A glutamine on a helix of the target, a divalent cation tolerance protein from Erythrobacteraceae, lay cradled between the framework and the binding loops of a designed nanobody. Every structure and effect described here was computed, and none was confirmed by experiment.

Target sequence: MSAMVYCPFPDHEAARRASNTLLDKKLIACANIIGETESIYDWKGERSTDHEVAVLFKTSKERLNDTVGCLAQIHPYDTPAIIGWHCDVISEATGAWIEEVTLGS

Starting binder sequence: QVQLQESGGGLVQAGGSLRLSCAASGYTVSTYSTGWYRQAPGKEREFVAAIFSHGIELYADSVKGRFTISRDNAKNTVYLQMNSLKPEDTAVYYCAAILFVLNILYKYWGQGTQVTVSS

Computed backbone of the complex, before any changes:
């Protein structure tokens, strides 16, 4: 079964570096670097706006925790926003591809 | 409760080797990620290496080919073998664990062990 991970990065270079690391380790089948995003949030009582690069990663349920853990280890932020979830529905071909890449079948 | 105890640090000449140990309790090193970080005086803490479930290993570029991470599941211990040490490897080395509890990621730190590489 498949899963997704969302994570913003400070710039495209950081996003590409993390994506390639995860691909090299076969933790993900794909990284969709969506592009520049405006992040608006409250932090320590102050409203802030940043520009980030958002990425969606496609992985298997079995590799989800390792993918999130790897991102938590290598991300340039001290407290990166890393959010993963399981896919409730997926097309057969996409699910098979993700499992083949991440689980080695 | 997660506890991490580093050992094996010390003074070594450049080109030498050391093996660091991280004895873990409160989680199993085969199930979760355990990694090593280091912090030199006046610098921010940096990632060194990590080992994940299923044996996936990750290394910082500055240590690739010189350092090897491994684990002993029976002793619940993670090791960092450091070869060809350089003076810039001088730092306090910290073990860190990443656990998932009720779908929340938690990171736990050890107390650190000093590694000093003399020229």
């Amino acid at each position: 079964m498949s899963a997704m991970v969302y994570c913003p990065f400070p710039d495209h270079e950081a996003a590409r570096r993390a994506s390639n690391t995860l691909l090299d380790k076969k933790l993900i089948a794909c990284a969709n670097i969506i592009g520049e995003t405006e992040s608006i949030y409250d932090w320590k009582g102050e409203r802030s706006t940043d520009h980030e690069v958002a990425v969606l990663f496609k992985t298997s349920k079995e590799r989800l925790n390792d993918t999130v853990g790897c991102l938590a280890q290598i991300h340039p932020y001290d407290t990166p926003a890393i959010i993963g979830w399981h896919c409730d529905v997926i097309s057969e071909a996409t699910g098979a591809w993700i499992e083949e890449v991440t689980l080695g079948s | 409760q997660v506890q991490l105890q580093e050992s094996g640090g010390g003074l070594v000449q450049a080109g030498g080797s050391l093996r660091l140990s991280c004895a873990a309790s409160g989680y199993t090193v085969s199930t979760y990620s355990t990694g090593w970080y280091r912090q030199a005086p006046g610098k921010e803490r940096e990632f060194v290496a990590a080992i994940f479930s299923h044996g996936i290993e990750l290394y910082a570029d500055s240590v690739k080919g010189r350092f090897t991470i491994s684990r002993d599941n029976a002793k619940n211990t993670v090791y960092l073998q450091m070869n060809s040490l350089k003076p810039e490897d001088t730092a306090v080395y910290y073990c860190a664990a990443i656990l998932f509890v009720l779908n929340i990621l938690y990171k736990y730190w050890g107390q650190g062990t000093q590694v000093t590489v003399s020229s």

The glutamine was target Q73. Binder S33 and Y37 formed hydrogen bonds with it, while binder F47, A50 and I98 packed around it. The CDR2 loop reached target K25, L27, D66, G69 and C70, and CDR3 covered target N65, V68 and A72. Each mutant of the binder was compared with the parent sequence, meaning the best design up to that point.

The first mutant combined three CDR2 swaps, F52->Y, S53->A and I56->T. F52 had rested on target G69 and C70, S53 had hydrogen-bonded to target D66, and I56 had lain against target K25 and L27. Predicted affinity decreased sharply. No reliable binding pose emerged, and this mutant alone could not show which swap was responsible.

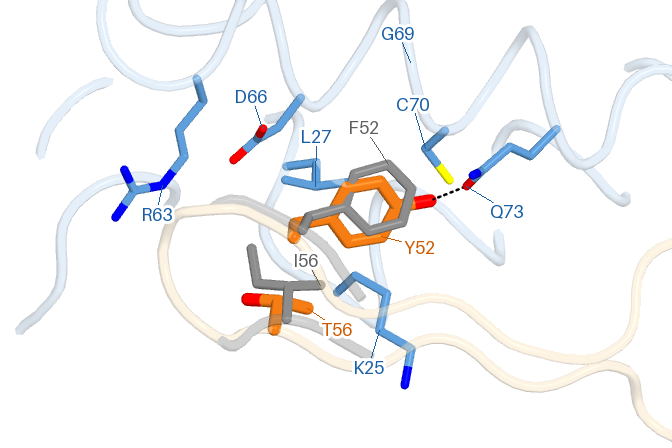
F52->Y and I56->T, with old side chains in gray, new ones in orange, and target residues including K25, L27, G69 and C70 in blue. Dashes in these pictures mark polar contacts in a single prediction; only those that persist from model to model count as bonds in the text.

In CDR3, F100->Y added a hydroxyl to a ring that had packed against target N65 and V68. The calculation disfavored the mutant and left its placement uncertain. A longer, more polar side chain may have fitted poorly beside the target valine.

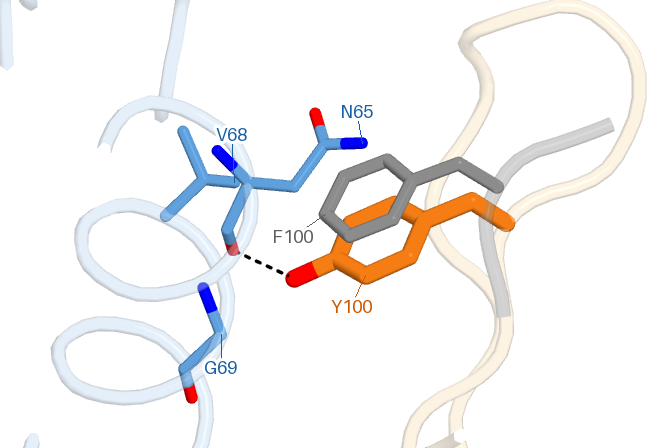
F100->Y near target N65, V68 and G69.

F52->Y was then made alone, altering the ring over target G69 and C70. This mutant was expected to be a much weaker binder, so the swap was sufficient for a large loss without its earlier companions. The pose was unreliable, but glycine lets a neighbor approach the helix closely, and there may have been no room for an added hydroxyl.

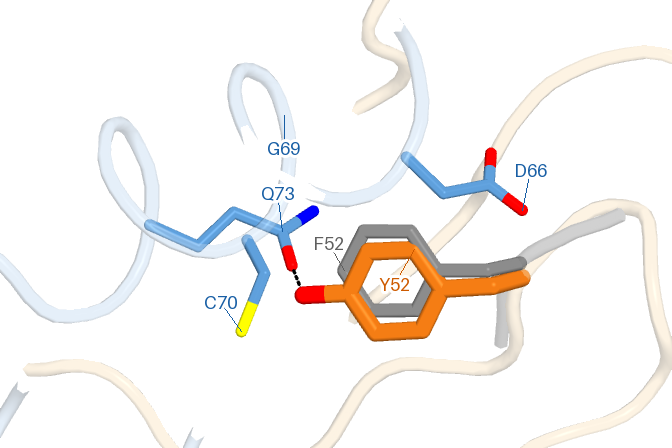
F52->Y among target D66, G69, C70 and Q73.

G35->H placed an imidazole ring in CDR1, where glycine had only grazed target Q73. A large decrease in predicted affinity followed, with no dependable model of the complex. The histidine probably crowded the space that received the glutamine.

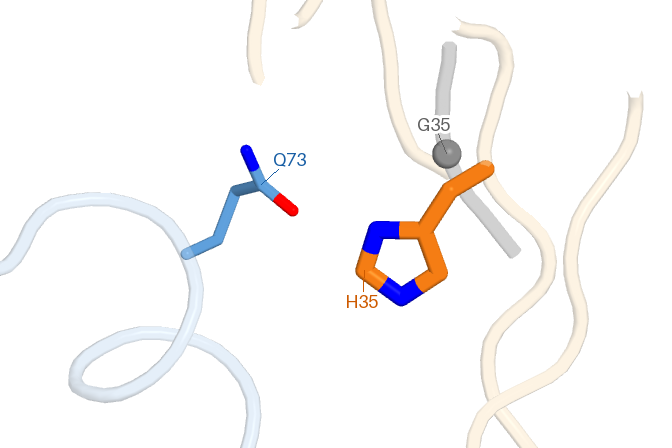
G35->H beside target Q73.

Another mutant joined H54->R, I98->T and F100->Q. H54 had made glancing contact with target R63 and D66, I98 had packed against target A72 and Q73, and F100 had covered target N65 and V68. The combination was strongly disfavored by the calculation and could not be placed with confidence. Making two nonpolar CDR3 contacts polar was a plausible cause, although the arginine could also have contributed.

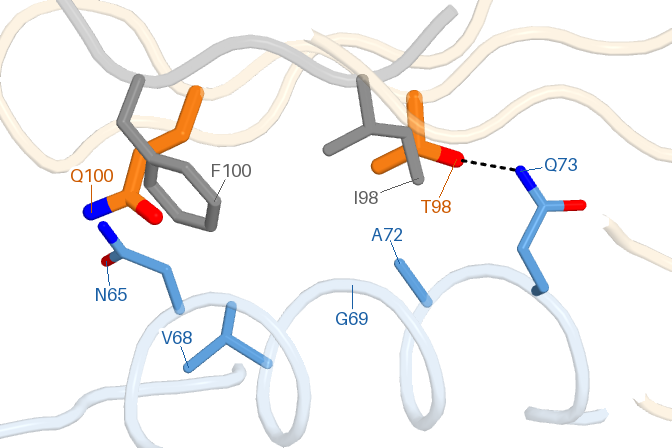
I98->T and F100->Q with target N65, V68, A72 and Q73.

S53->H replaced the serine that hydrogen-bonded to target D66. Predicted affinity was essentially unchanged, and the parent sequence was retained. The histidine only brushed D66, and binder I56 lost its contact with target L27, suggesting that neither original interaction was essential.

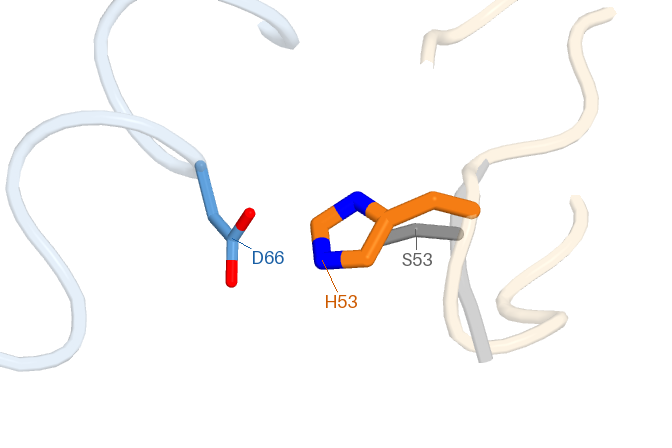
S53->H near target D66, with the old binder laid onto the new pose.

L58->Y introduced an aromatic ring where leucine had leaned on target T21 and K25. The result was expected to be a weaker binder. Its contacts could not be assigned reliably, but tyrosine may have been too bulky for this part of the site.

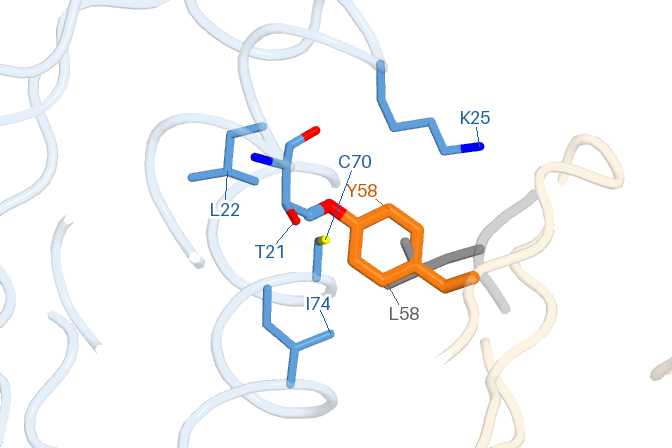
L58->Y with target T21, K25, C70 and I74.

F52->L exchanged the ring over target G69 and C70 for a branched aliphatic side chain. Predicted affinity increased, and this mutant became the parent sequence. The leucine kept the contact with C70 but no longer packed against G69. Taken with the tyrosine result, this suggested a tight space better suited to a smaller nonpolar group.

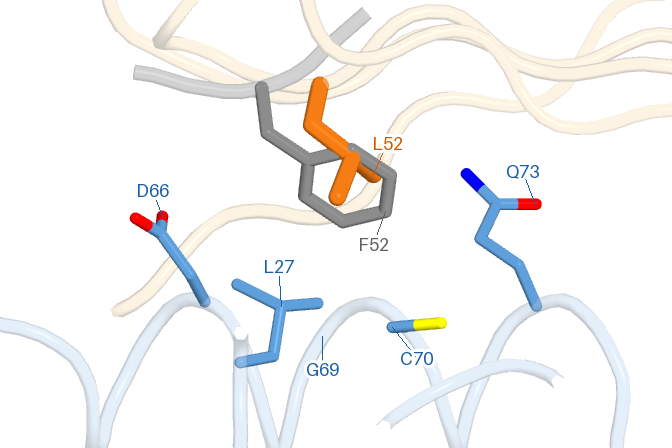
F52->L among target D66, G69, C70 and Q73.

On that background, F100->I replaced a ring that now touched target N65, V68 and G69. The calculation favored the swap, and it was carried forward. Isoleucine still met N65 and V68 but gave up G69. As at binder position 52, a compact aliphatic group seemed to fit the helix better than a ring did.

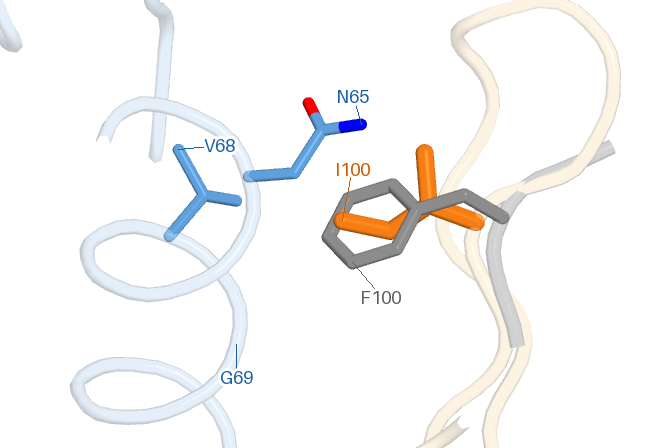
F100->I near target N65, V68 and G69.

S33->A removed the CDR1 hydroxyl that hydrogen-bonded to target Q73. Predicted affinity decreased. Alanine scarcely reached the glutamine, and the likely cost was an enclosed amide deprived of a hydrogen-bonding partner.

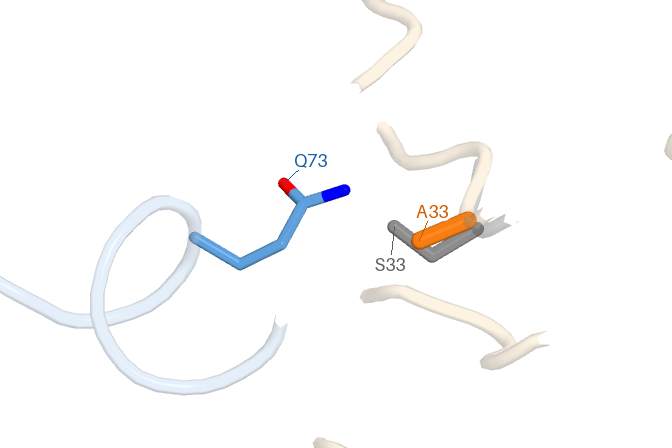
S33->A beside target Q73.

L105->D put a negative charge where a CDR3 leucine had covered target V68 and A72. The mutant was expected to be a far weaker binder, and no trustworthy pose was found. A carboxylate probably paid heavily for shedding water against these nonpolar side chains.

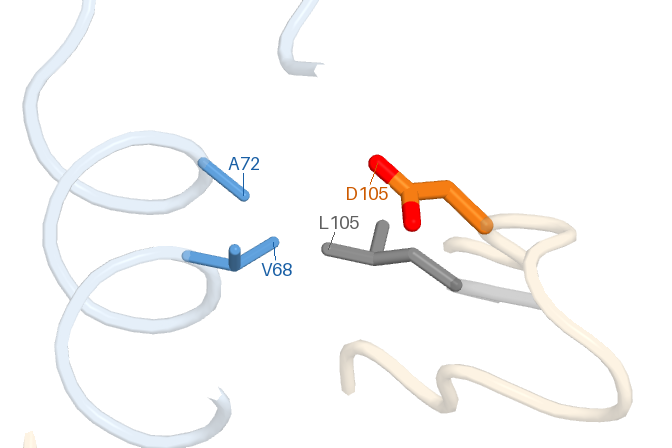
L105->D with target V68 and A72.

L105->R brought a long, positively charged side chain to the same contact with target V68 and A72. Predicted affinity decreased steeply, and the pose was again uncertain. Since both charges fared badly, the loss of nonpolar character was a likelier explanation than the sign of the charge.

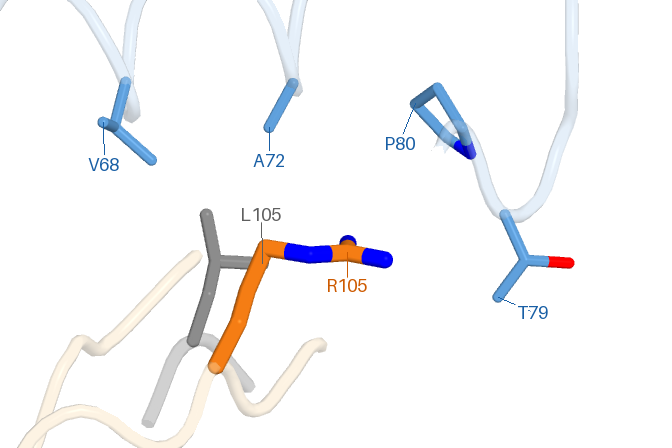
L105->R with target V68, A72, T79 and P80.

H54->S shortened a CDR2 residue that, in the current parent sequence, both packed against target D66 and hydrogen-bonded to it. This mutant was expected to be a stronger binder and was adopted. Serine preserved the hydrogen bond, while binder L52 gained contact with D66 and binder L105 lost contact with target V68. The smaller residue may have let CDR2 settle more comfortably around the aspartate.

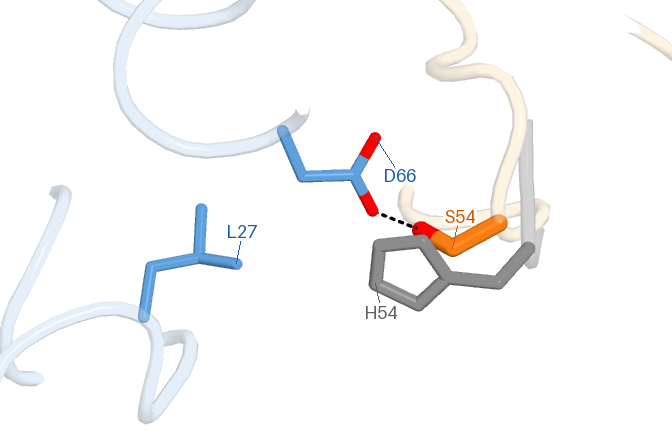
H54->S near target L27 and D66.

I100->Y returned a ring to the position facing target N65 and V68. It was disfavored by the calculation. Tyrosine touched the same residues, so the contacts did not explain the difference, although the result agreed with the earlier tyrosine swap here.

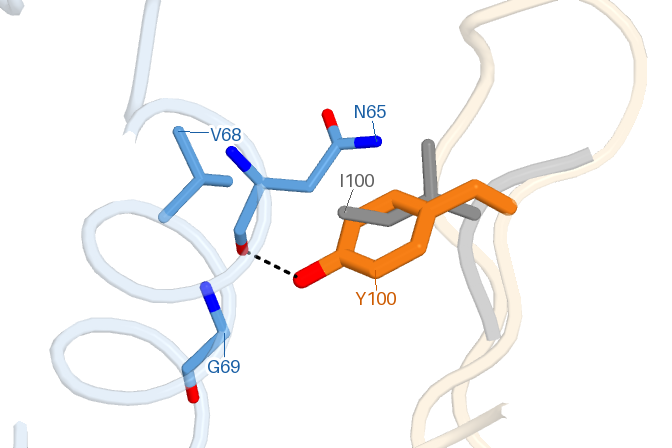
I100->Y near target N65, V68 and G69.

L105->Q substituted a neutral amide for the leucine, which by then rested on target A72. Predicted affinity decreased. Glutamine made only faint contact with target V68, A72 and I82. Even without a charge, a polar group appeared to be a poor match for this hydrophobic patch.

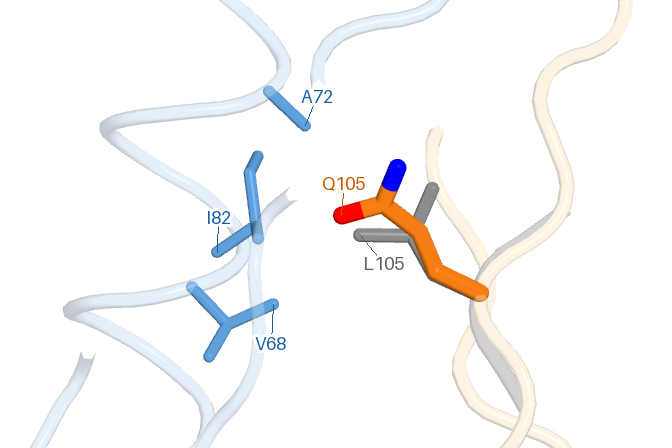
L105->Q with target V68, A72 and I82.

S53->T added a methyl group to a serine that hydrogen-bonded to target D66. The calculation showed no clear preference, and the serine stayed. Threonine merely skimmed D66, while binder L105 replaced binder I100 in packing against target V68. Once more, the side-chain hydrogen bond at binder position 53 seemed dispensable.

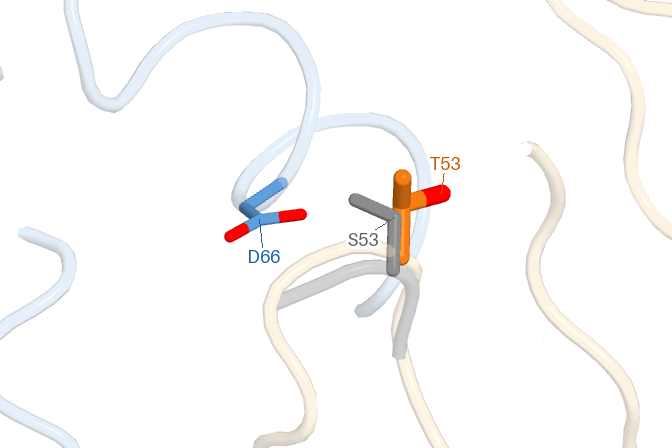
S53->T beside target D66.

I98->Y enlarged the CDR3 residue lying against target A72 and Q73. A weaker binder was predicted. Tyrosine kept both contacts and formed a hydrogen bond to the backbone of A72, while binder K107 moved its own bond from that backbone to the backbone of target D78. The new bond may therefore have only displaced an existing one, at the price of extra bulk.

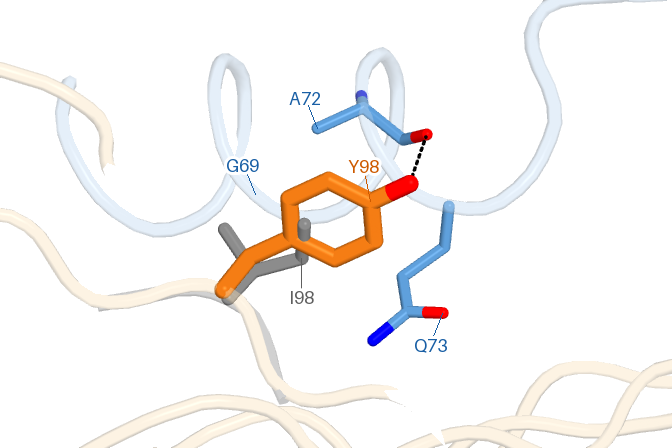
I98->Y with target G69, A72 and Q73.

I98->L kept the size of the side chain on target A72 and Q73 but moved its branch point. The calculation disfavored this mutant. Leucine held both contacts and added target G69, and packing against target V68 passed from binder I100 to binder L105. These contacts offered no clear reason for the loss, though the particular shape of isoleucine may have mattered.

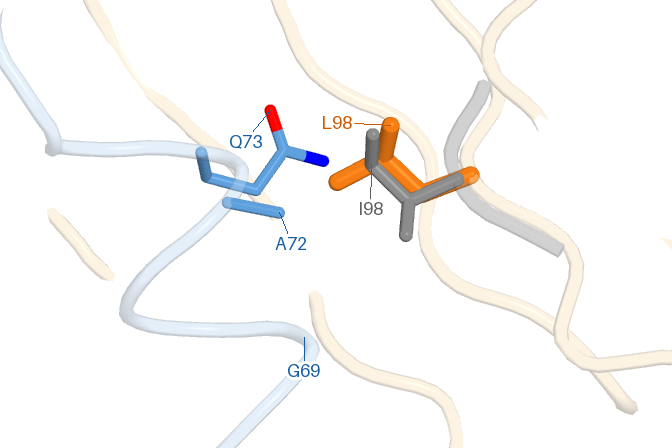
I98->L with target G69, A72 and Q73.

T28->P, S53->A and L58->V were made together. T28 in CDR1 had no consistent contact with the target, S53 hydrogen-bonded to target D66, and L58 now lay against target K25 and C70. Predicted affinity increased, and all three swaps were kept. Proline likewise made no steady contact, valine retained K25, and the backbones of binder A53 and S54 both hydrogen-bonded to D66. Binder L105 regained target V68, while binder I56 lost target L27. A better backbone fit around the aspartate may have helped, but no single swap could be credited.

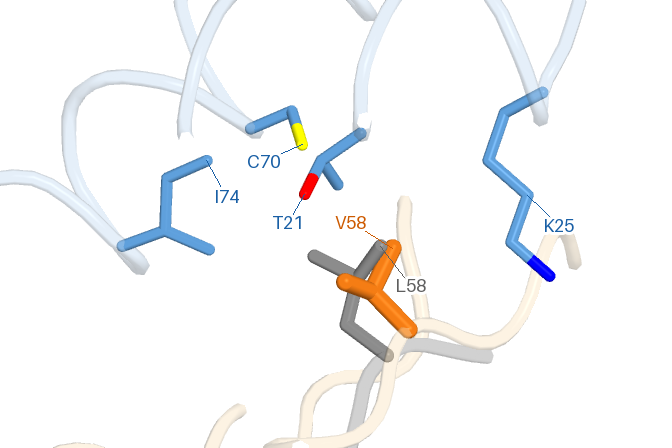
L58->V with target T21, K25, C70 and I74.

This mutant was the best design overall, carrying T28->P, F52->L, S53->A, H54->S, L58->V and F100->I. Its interface was modelled with confidence, and it was expected to be a much stronger binder than the starting design.

Final binder sequence: QVQLQESGGGLVQAGGSLRLSCAASGYPVSTYSTGWYRQAPGKEREFVAAILASGIEVYADSVKGRFTISRDNAKNTVYLQMNSLKPEDTAVYYCAAILIVLNILYKYWGQGTQVTVSS

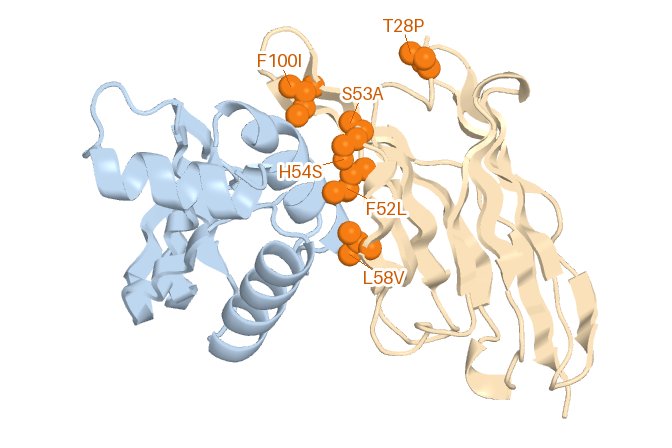
The final complex, with the target in pale blue, the binder in pale orange and the side chains that differ from the start as orange spheres.

The predictions favored a binder that enclosed target Q73 and satisfied its amide. This called for a hydroxyl at binder position 33 and, apparently, open space at 35. Binder Y37, F47 and A50 completed the enclosure but were never varied. At target D66, the favored arrangement was a small hydrogen-bonding serine at binder position 54 together with bonds from the CDR2 backbone, while position 53 tolerated several side chains. Binder residues 56 to 58 held target K25, although valine at 58 was favored only as part of a combination.

Along the helix, the calculation preferred compact aliphatic side chains on the binder: leucine at 52 against target C70, isoleucine at 98 against target A72 and Q73, isoleucine at 100 against target N65 and V68, and leucine at 105 over target V68 and A72. It disfavored tyrosine at binder positions 52, 58, 98 and 100, histidine at 35, and every charged or polar residue tried at 105. At position 98, even moving a branch point lowered predicted affinity, so shape appeared to count as well as hydrophobicity.